Scientist: What is the target?

Colleague: A protein with a MerR-type helix-turn-helix domain, from a Lachnospiraceae bacterium. The site is mostly helical, with some loop residues, and mixes hydrophobic and charged side chains.

Scientist: The target sequence is MESEYVSIGELVRITNCRYSTLKYYTEEGLLDFEQEEENLTRRFPRERAVGQVNEIQKLKKEGHNIAEIKDILR

The starting nanobody is QVQLVESGGRLVQTGGSLRLSCAASGDTSNIKAMGWFRQAPGKEREFVAAISLSSDNTYYADSVAGRFTISRDNAKNTVALQMNSLKPEDTAIYYCAALEFSGSYFSYQYWGQGTQVTVSS

Co-folded model of the target and the binder:
């Protein structure tokens, strides 16, 4: 049984992306998350967040940089 | 799905120009970008150019920047690649590709069959 939501640390384990990379994606608005209050831990919807990370990484491998990805997805 | 059909590939001389075209048909409602990739014999497929369908911003690989221009015809789901100042190293099969965002898909999922461009010395 999988949790509906994950933390950024759990995303690191699931996606094999570095914490700094996932933090950057989050700050650039590329990963969806929920946060009840500013100082509380961000919660990422599991399936959506894993999918978002995988697609970003695939687009990077195909030759796009993050600025281009943000623009295409806007 | 989406079907992509390229046209325009042919033999041209070094320094020449060529225009490739790609027509998209089918359900294009989730296509976010269209672009061109190329593959020379014995090499990996590489990115050439893309246009965002939401912003109309264009992006180019460094090797073609300033020489190639991607554009689209808003009325016909067609993108074009104008290739100027062609060099022998531009010789490749050029593939049109479409980037889809639909539920769990967010990738260049649709690809054409390719059109051969040959640039002779």
């Amino acid at each position: 049984m999988e949790s509906e939501y994950v933390s950024i640390g759990e995303l690191v384990r699931i996606t094999n992306c570095r914490y700094s990379t996932l933090k950057y994606y989050t700050e650039e608005g590329l990963l969806d998350f929920e946060q009840e209050e500013e100082n509380l831990t961000r919660r990422f919807p599991r399936e959506r967040a894993v999918g978002q990370v995988n697609e970003i990484q695939k687009l990077k491998k195909e030759g796009h940089n993050i600025a281009e990805i943000k623009d295409i997805l806007r | 799905q989406v079907q992509l059909v390229e046209s325009g590939g042919r033999l041209v001389q070094t320094g020449g120009s060529l225009r490739l075209s790609c027509a998209a048909s089918g359900d294009t409602s989730n296509i976010k970008a269209m672009g061109w990739f190329r593959q020379a014999p014995g090499k990996e497929r590489e990115f050439v150019a893309a246009i965002s369908l939401s912003s109309d911003n264009t992006y180019y690989a460094d090797s073609v920047a300033g020489r190639f221009t991607i554009s689209r015809d808003n009325a016909k789901n067609t993108v074009a690649l104008q290739m100027n100042s062609l060099k022998p190293e531009d010789t490749a099969i050029y593939y049109c590709a479409a980037l889809e965002f639909s539920g769990s898909y967010f990738s260049y999922q649709y690809w054409g069959q390719g059109t051969q461009v040959t640039v002779s010395s």

Colleague: Numbering runs sequentially along each chain, without an antibody scheme. Every structure and binding outcome here is predicted rather than measured. Each round mutates the running best nanobody and is compared with it.

Scientist: What does F106P in CDR3 do in round one?

Colleague: It gives a poorer predicted binder. Binder F106 lies against target E55, I56, L59, I69 and L73, and its backbone hydrogen-bonds to E55. With proline, which is smaller and lacks a backbone NH, the complex is uncertain.

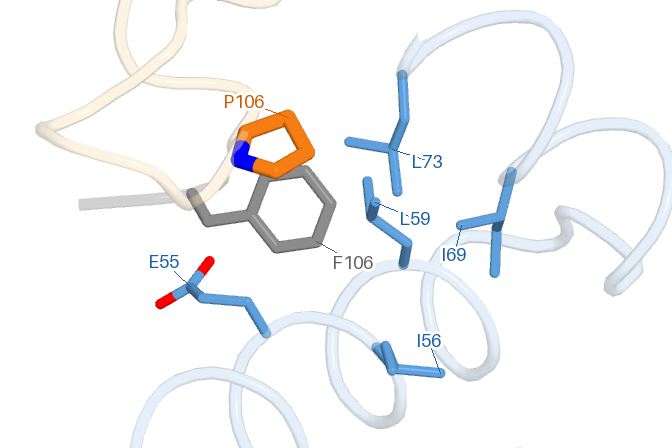
F106P near target E55, I56, L59, I69 and L73, with the old side chain gray, the new orange and target residues blue. These views use one predicted model apiece and draw its polar contacts as dashes; only those that persist from model to model count as bonds in the text.

Scientist: And F101L, also in CDR3?

Colleague: That is expected to be a stronger binder, and becomes the running best. Phenylalanine has no consistent target contact, whereas leucine meets target L73. Its branched shape may fit this hydrophobic spot more easily than a flat ring.

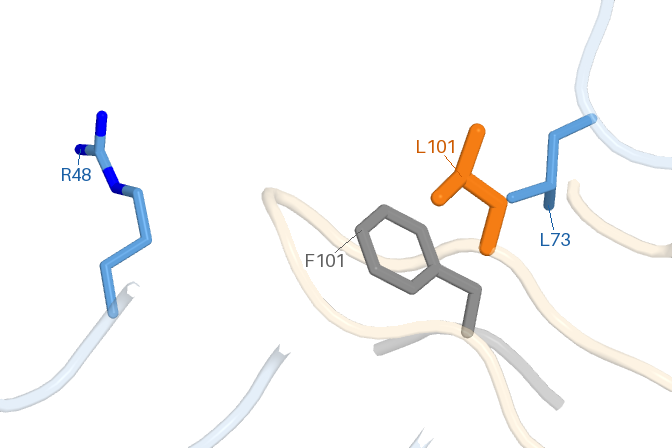
F101L with target R48 and L73.

Scientist: What about F106P on this background?

Colleague: Again it is a poorer predicted binder. Binder F106 covers target E55, I56, L59 and L73, and without it no reliable pose emerges. At this stage the interface seems to depend on that ring.

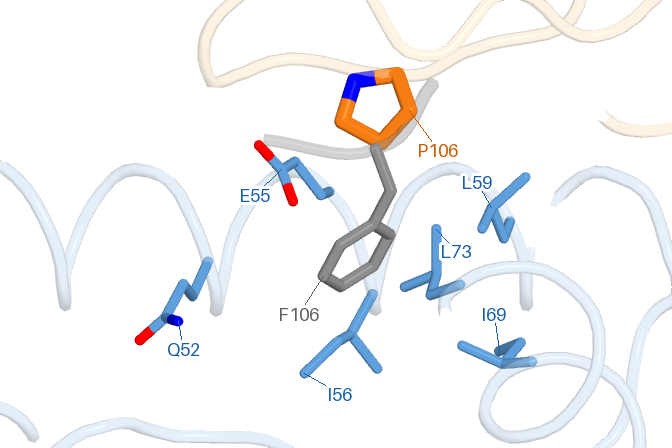
F106P with target E55, I56, L59 and L73.

Scientist: Round four combines A50P and S52T in CDR2 with L101W.

Colleague: The variant is expected to be a weaker binder. Binder A50 grazes target H64, S52 rests against target I72, and L101 meets target L73. Each replacement is bulkier, so crowding is plausible, but the pose is uncertain and no single mutation can be blamed.

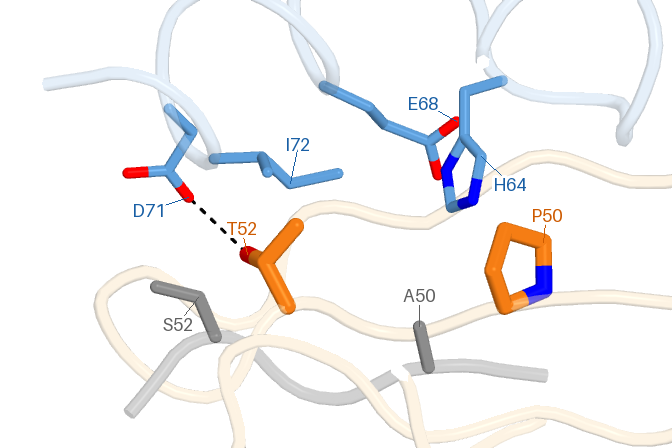
S52T and A50P with target H64, E68, D71 and I72.

Scientist: How do Y59H in CDR2 and L99K and Y105T in CDR3 fare?

Colleague: They make a far poorer predicted binder, with no dependable pose. Binder Y59 contacts target E68 and I72 and hydrogen-bonds to D71. Binder Y105 touches target G51 and E55 and hydrogen-bonds to E47's backbone. Binder L99 sits against target L59 and I72, where burying lysine's charge could be costly.

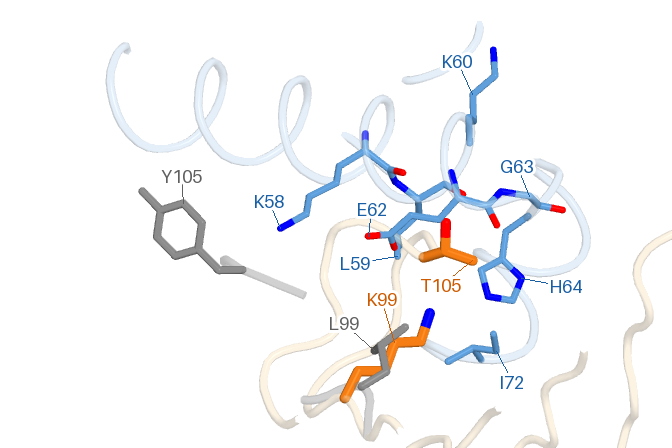
Y105T and L99K overlaid on the earlier pose, near target L59, E62, H64 and I72.

Scientist: Next is F106M alone.

Colleague: Expect a weaker binder. Methionine is hydrophobic, yet the complex becomes uncertain. Its flexible chain may not replace the ring's broad contact with target I56, L59 and L73.

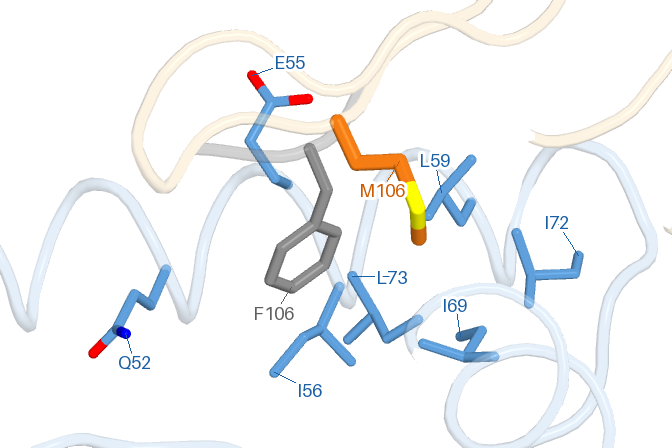
F106M with target E55, I56, L59 and L73.

Scientist: What follows from A33P in CDR1, A50Q, and Y108H in CDR3?

Colleague: A much poorer predicted binder, which cannot be placed reliably. Binder A33 touches target I72 and A50 lies beside target H64, perhaps with little spare room. Binder Y108 leans on target L59 and H64 and hydrogen-bonds to the latter, a reach histidine may lack.

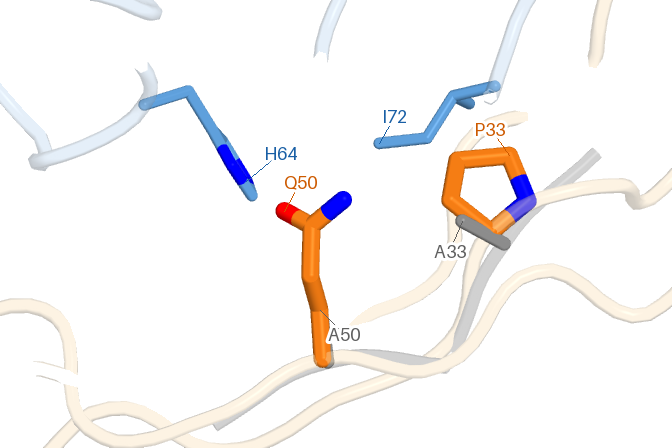
A50Q and A33P overlaid on the earlier pose, with target H64 and I72.

Scientist: Round eight brings S52G, Y59R and, in CDR3, S104T.

Colleague: This is expected to be a far weaker binder, and its pose is unresolved. Binder S52 touches target I72, while S104 hydrogen-bonds to target D32 and contacts R48 and Q52. Arginine might seem suited to target E68 and D71, but it gives up binder Y59's ring. The effects cannot be separated.

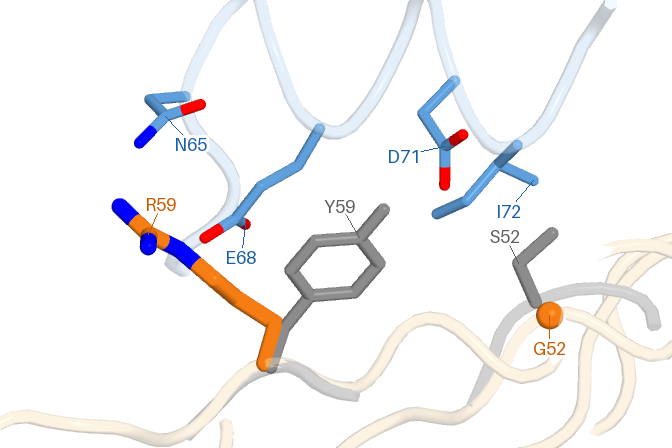
Y59R and S52G overlaid on the earlier pose, with target E68, D71 and I72.

Scientist: And S55N in CDR2, with Y59K and S107K in CDR3?

Colleague: Together they yield a much poorer predicted binder, lacking a credible pose. Binder S55 and Y59 both hydrogen-bond to target D71, while S107 only brushes target E55. Adding positive charge near these acids apparently cannot make up for disturbing those bonds.

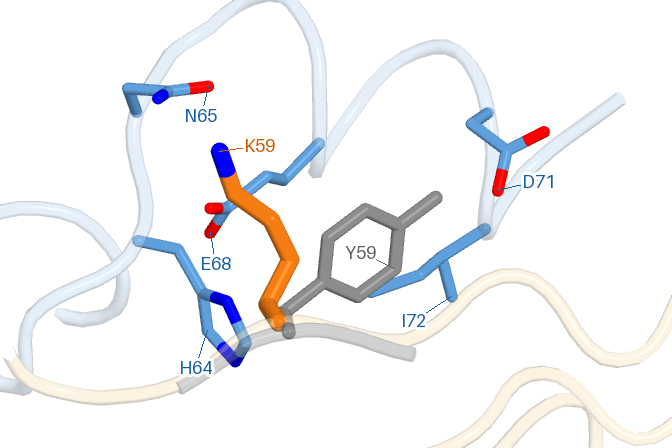
Y59K overlaid on the earlier pose, with target E68, D71 and I72.

Scientist: What does Y105K do?

Colleague: It produces a better predicted binder and is carried forward. Tyrosine's contact with target G51 and its bond to the E47 backbone disappear, and lysine only skims target E55. The contacts don't explain the gain, though charge attraction to nearby glutamates may contribute.

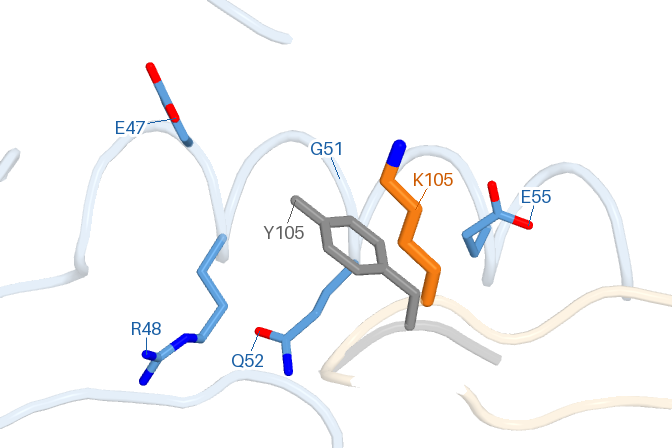
Y105K with target E47, G51 and E55.

Scientist: Round eleven pairs S52L and N57R in CDR2.

Colleague: The pair is expected to make a much weaker binder, and no clear pose remains. Binder S52 lies against target I72, and N57 touches and hydrogen-bonds to target D71. Larger side chains may overfill that corner.

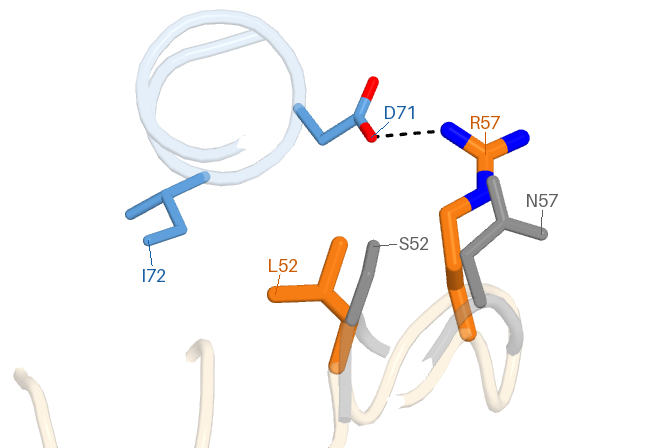
S52L and N57R with target D71 and I72.

Scientist: How about G103D, F106P and Q109K, all in CDR3?

Colleague: That is a far better predicted binder, and all three enter the running best. Binder G103 had no steady contact, but D103 forms a salt bridge with target R48. Binder P106 keeps target L59 and L73 while giving up E55 and I56, and position 109 stays off the target. Binder S104 gains a backbone hydrogen bond to target Q52, and K105 settles against target G51 and Q52. Proline may suit a loop anchored this way, though no mutation is isolated here.

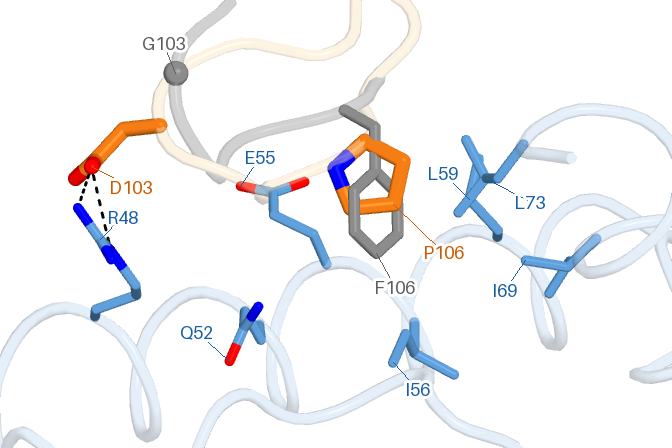
F106P and G103D with target R48, Q52, L59 and L73.

Scientist: Then A33R, S55G and K105Y?

Colleague: Those are expected to give a far weaker binder, with an uncertain complex. Arginine may crowd target I72 where binder A33 fits, glycine lacks the hydroxyl S55 offers target D71, and tyrosine displaces K105 beside target G51 and Q52.

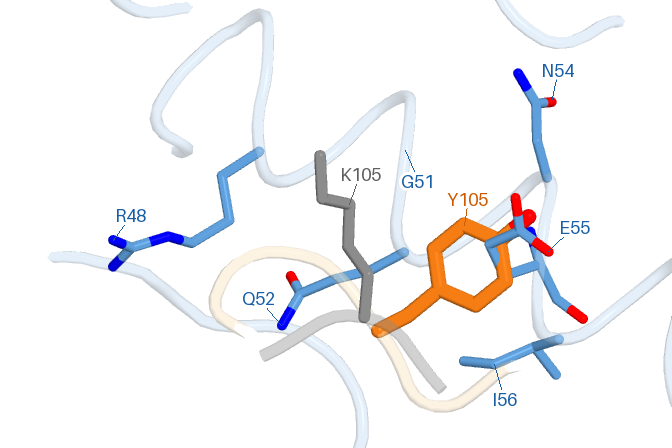
K105Y overlaid on the earlier pose, with target G51, Q52 and E55.

Scientist: What happens with S104G?

Colleague: It is about as good a predicted binder, and the running best keeps serine. Glycine loses the hydrogen bond to target D32 and the contact with R48, but retains the backbone bond to target Q52. The side chain therefore seems dispensable.

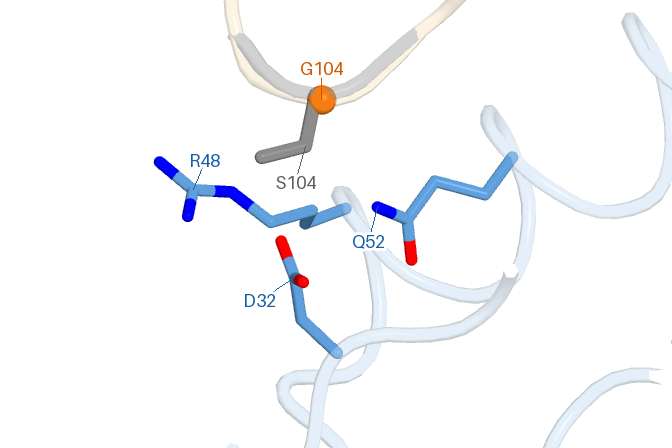
S104G with target D32, R48 and Q52.

Scientist: Round fifteen has S52A and D56G in CDR2.

Colleague: This is expected to be a stronger binder, and both are kept. Binder A52 touches target I72 as serine did, position 56 has no steady contact either way, and binder Y59 loses its I72 contact. That leaves the gain unexplained, although alanine may suit isoleucine better, and removing aspartate may ease repulsion from target D71.

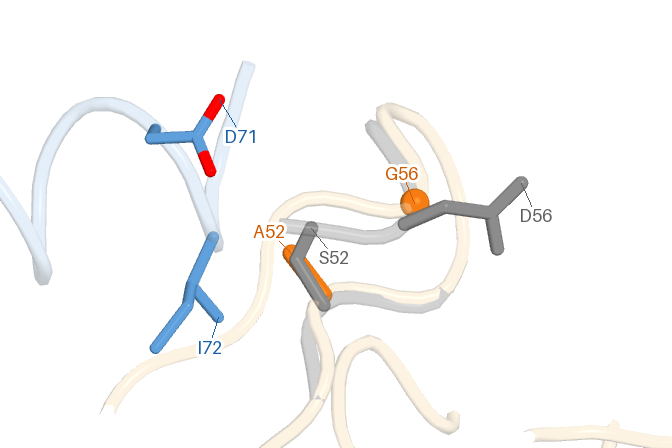
S52A and D56G with target D71 and I72.

Scientist: And Y59K with P106Y?

Colleague: The result is a much poorer predicted binder without a trustworthy pose. Lysine replaces the binder tyrosine that contacts target E68 and hydrogen-bonds to D71. A ring at 106, against target L59 and L73, may no longer fit this loop.

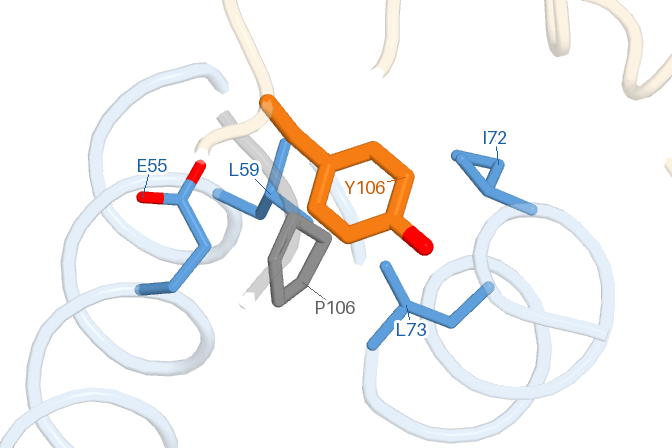
P106Y with target E55, L59, I72 and L73.

Scientist: What about S55H, P106L and Y108H?

Colleague: Expect a far weaker binder, its placement unclear. The histidines replace binder residues that hydrogen-bond to target D71 and H64. Leucine could suit target L59 and L73 chemically, but lacks proline's backbone constraint.

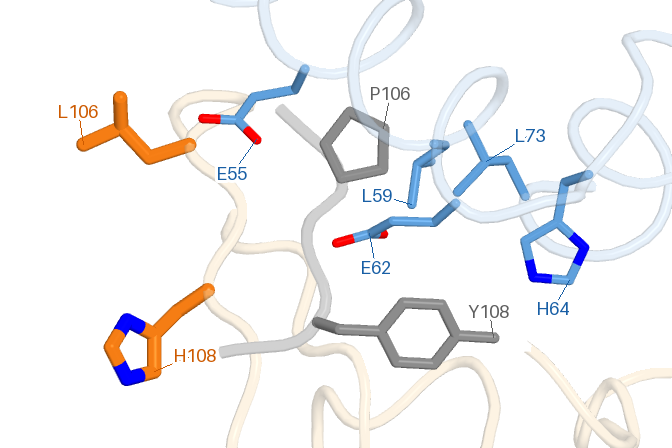
P106L and Y108H overlaid on the earlier pose, with target L59, H64 and L73.

Scientist: How does K32M in CDR1 fare?

Colleague: It is a much poorer predicted binder. Binder K32 lies against target I72, and with methionine the pose is uncertain. That contact alone doesn't explain the drop, so lysine's charge or its support of the loops may matter.

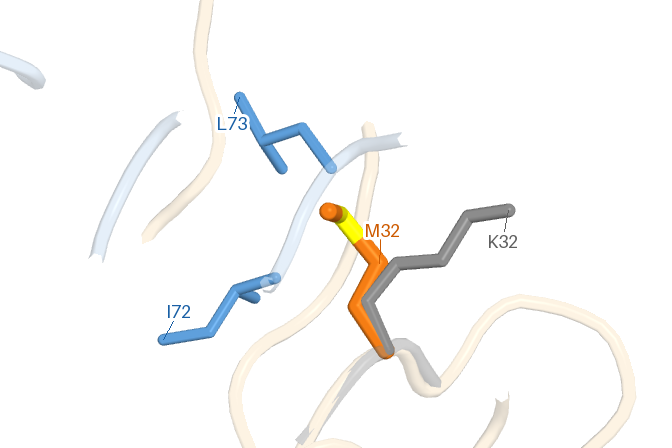
K32M overlaid on the earlier pose, with target I72 and L73.

Scientist: And S55G with P106R?

Colleague: That variant is expected to be a far weaker binder, with no convincing pose. Glycine removes the hydroxyl that bonds to target D71, and arginine puts charge where binder P106 meets target L59 and L73. Either could be responsible.

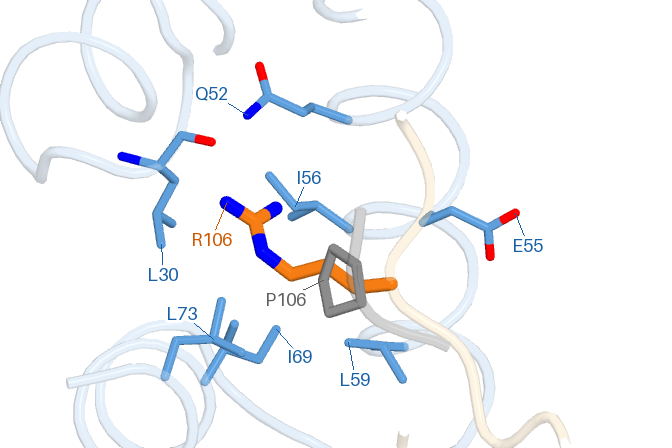
P106R overlaid on the earlier pose, with target E55, L59 and L73.

Scientist: Which design is best overall?

Colleague: The one from round fifteen, carrying S52A, D56G, F101L, G103D, Y105K, F106P and Q109K. It is a far better predicted binder than the start, with a confidently modelled interface.

Its sequence is QVQLVESGGRLVQTGGSLRLSCAASGDTSNIKAMGWFRQAPGKEREFVAAIALSSGNTYYADSVAGRFTISRDNAKNTVALQMNSLKPEDTAIYYCAALELSDSKPSYKYWGQGTQVTVSS

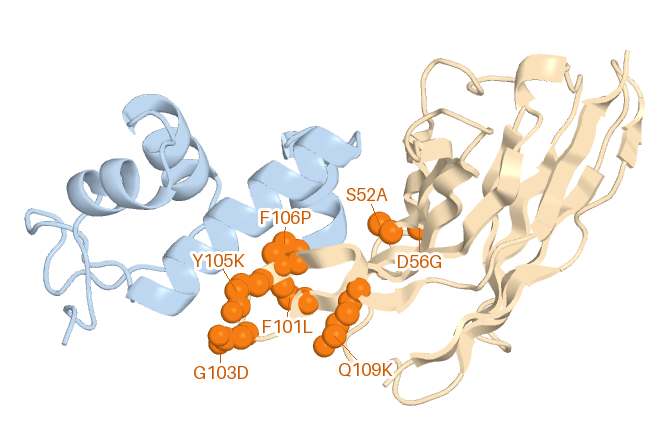
The final complex, with the target pale blue, the binder pale orange and side chains that differ from the start as orange spheres.

Scientist: So what does this target want from a binder?

Colleague: The predictions favor hydrophobic cover for target L59, I72 and L73, from binder L99, L101 and P106, with small A33 and A52 and lysine at 32 beside I72. Target D71 takes hydrogen bonds from binder S55, N57 and Y59. Binder Y108 bonds to target H64, while framework F37 and F47 meet target E62 and H64. Toward target R48 and Q52, the favored design has aspartate at 103, serine or glycine at 104, and lysine at 105. Proline at 106 is favored only in combination, here with D103, K105 and K109.

The predictions disfavor K32M and, on evidence from combined mutations, added bulk at binder 33, 50 and 52, positive charge at 99 or 106, and replacing the residues that hydrogen-bond to target D71 and H64.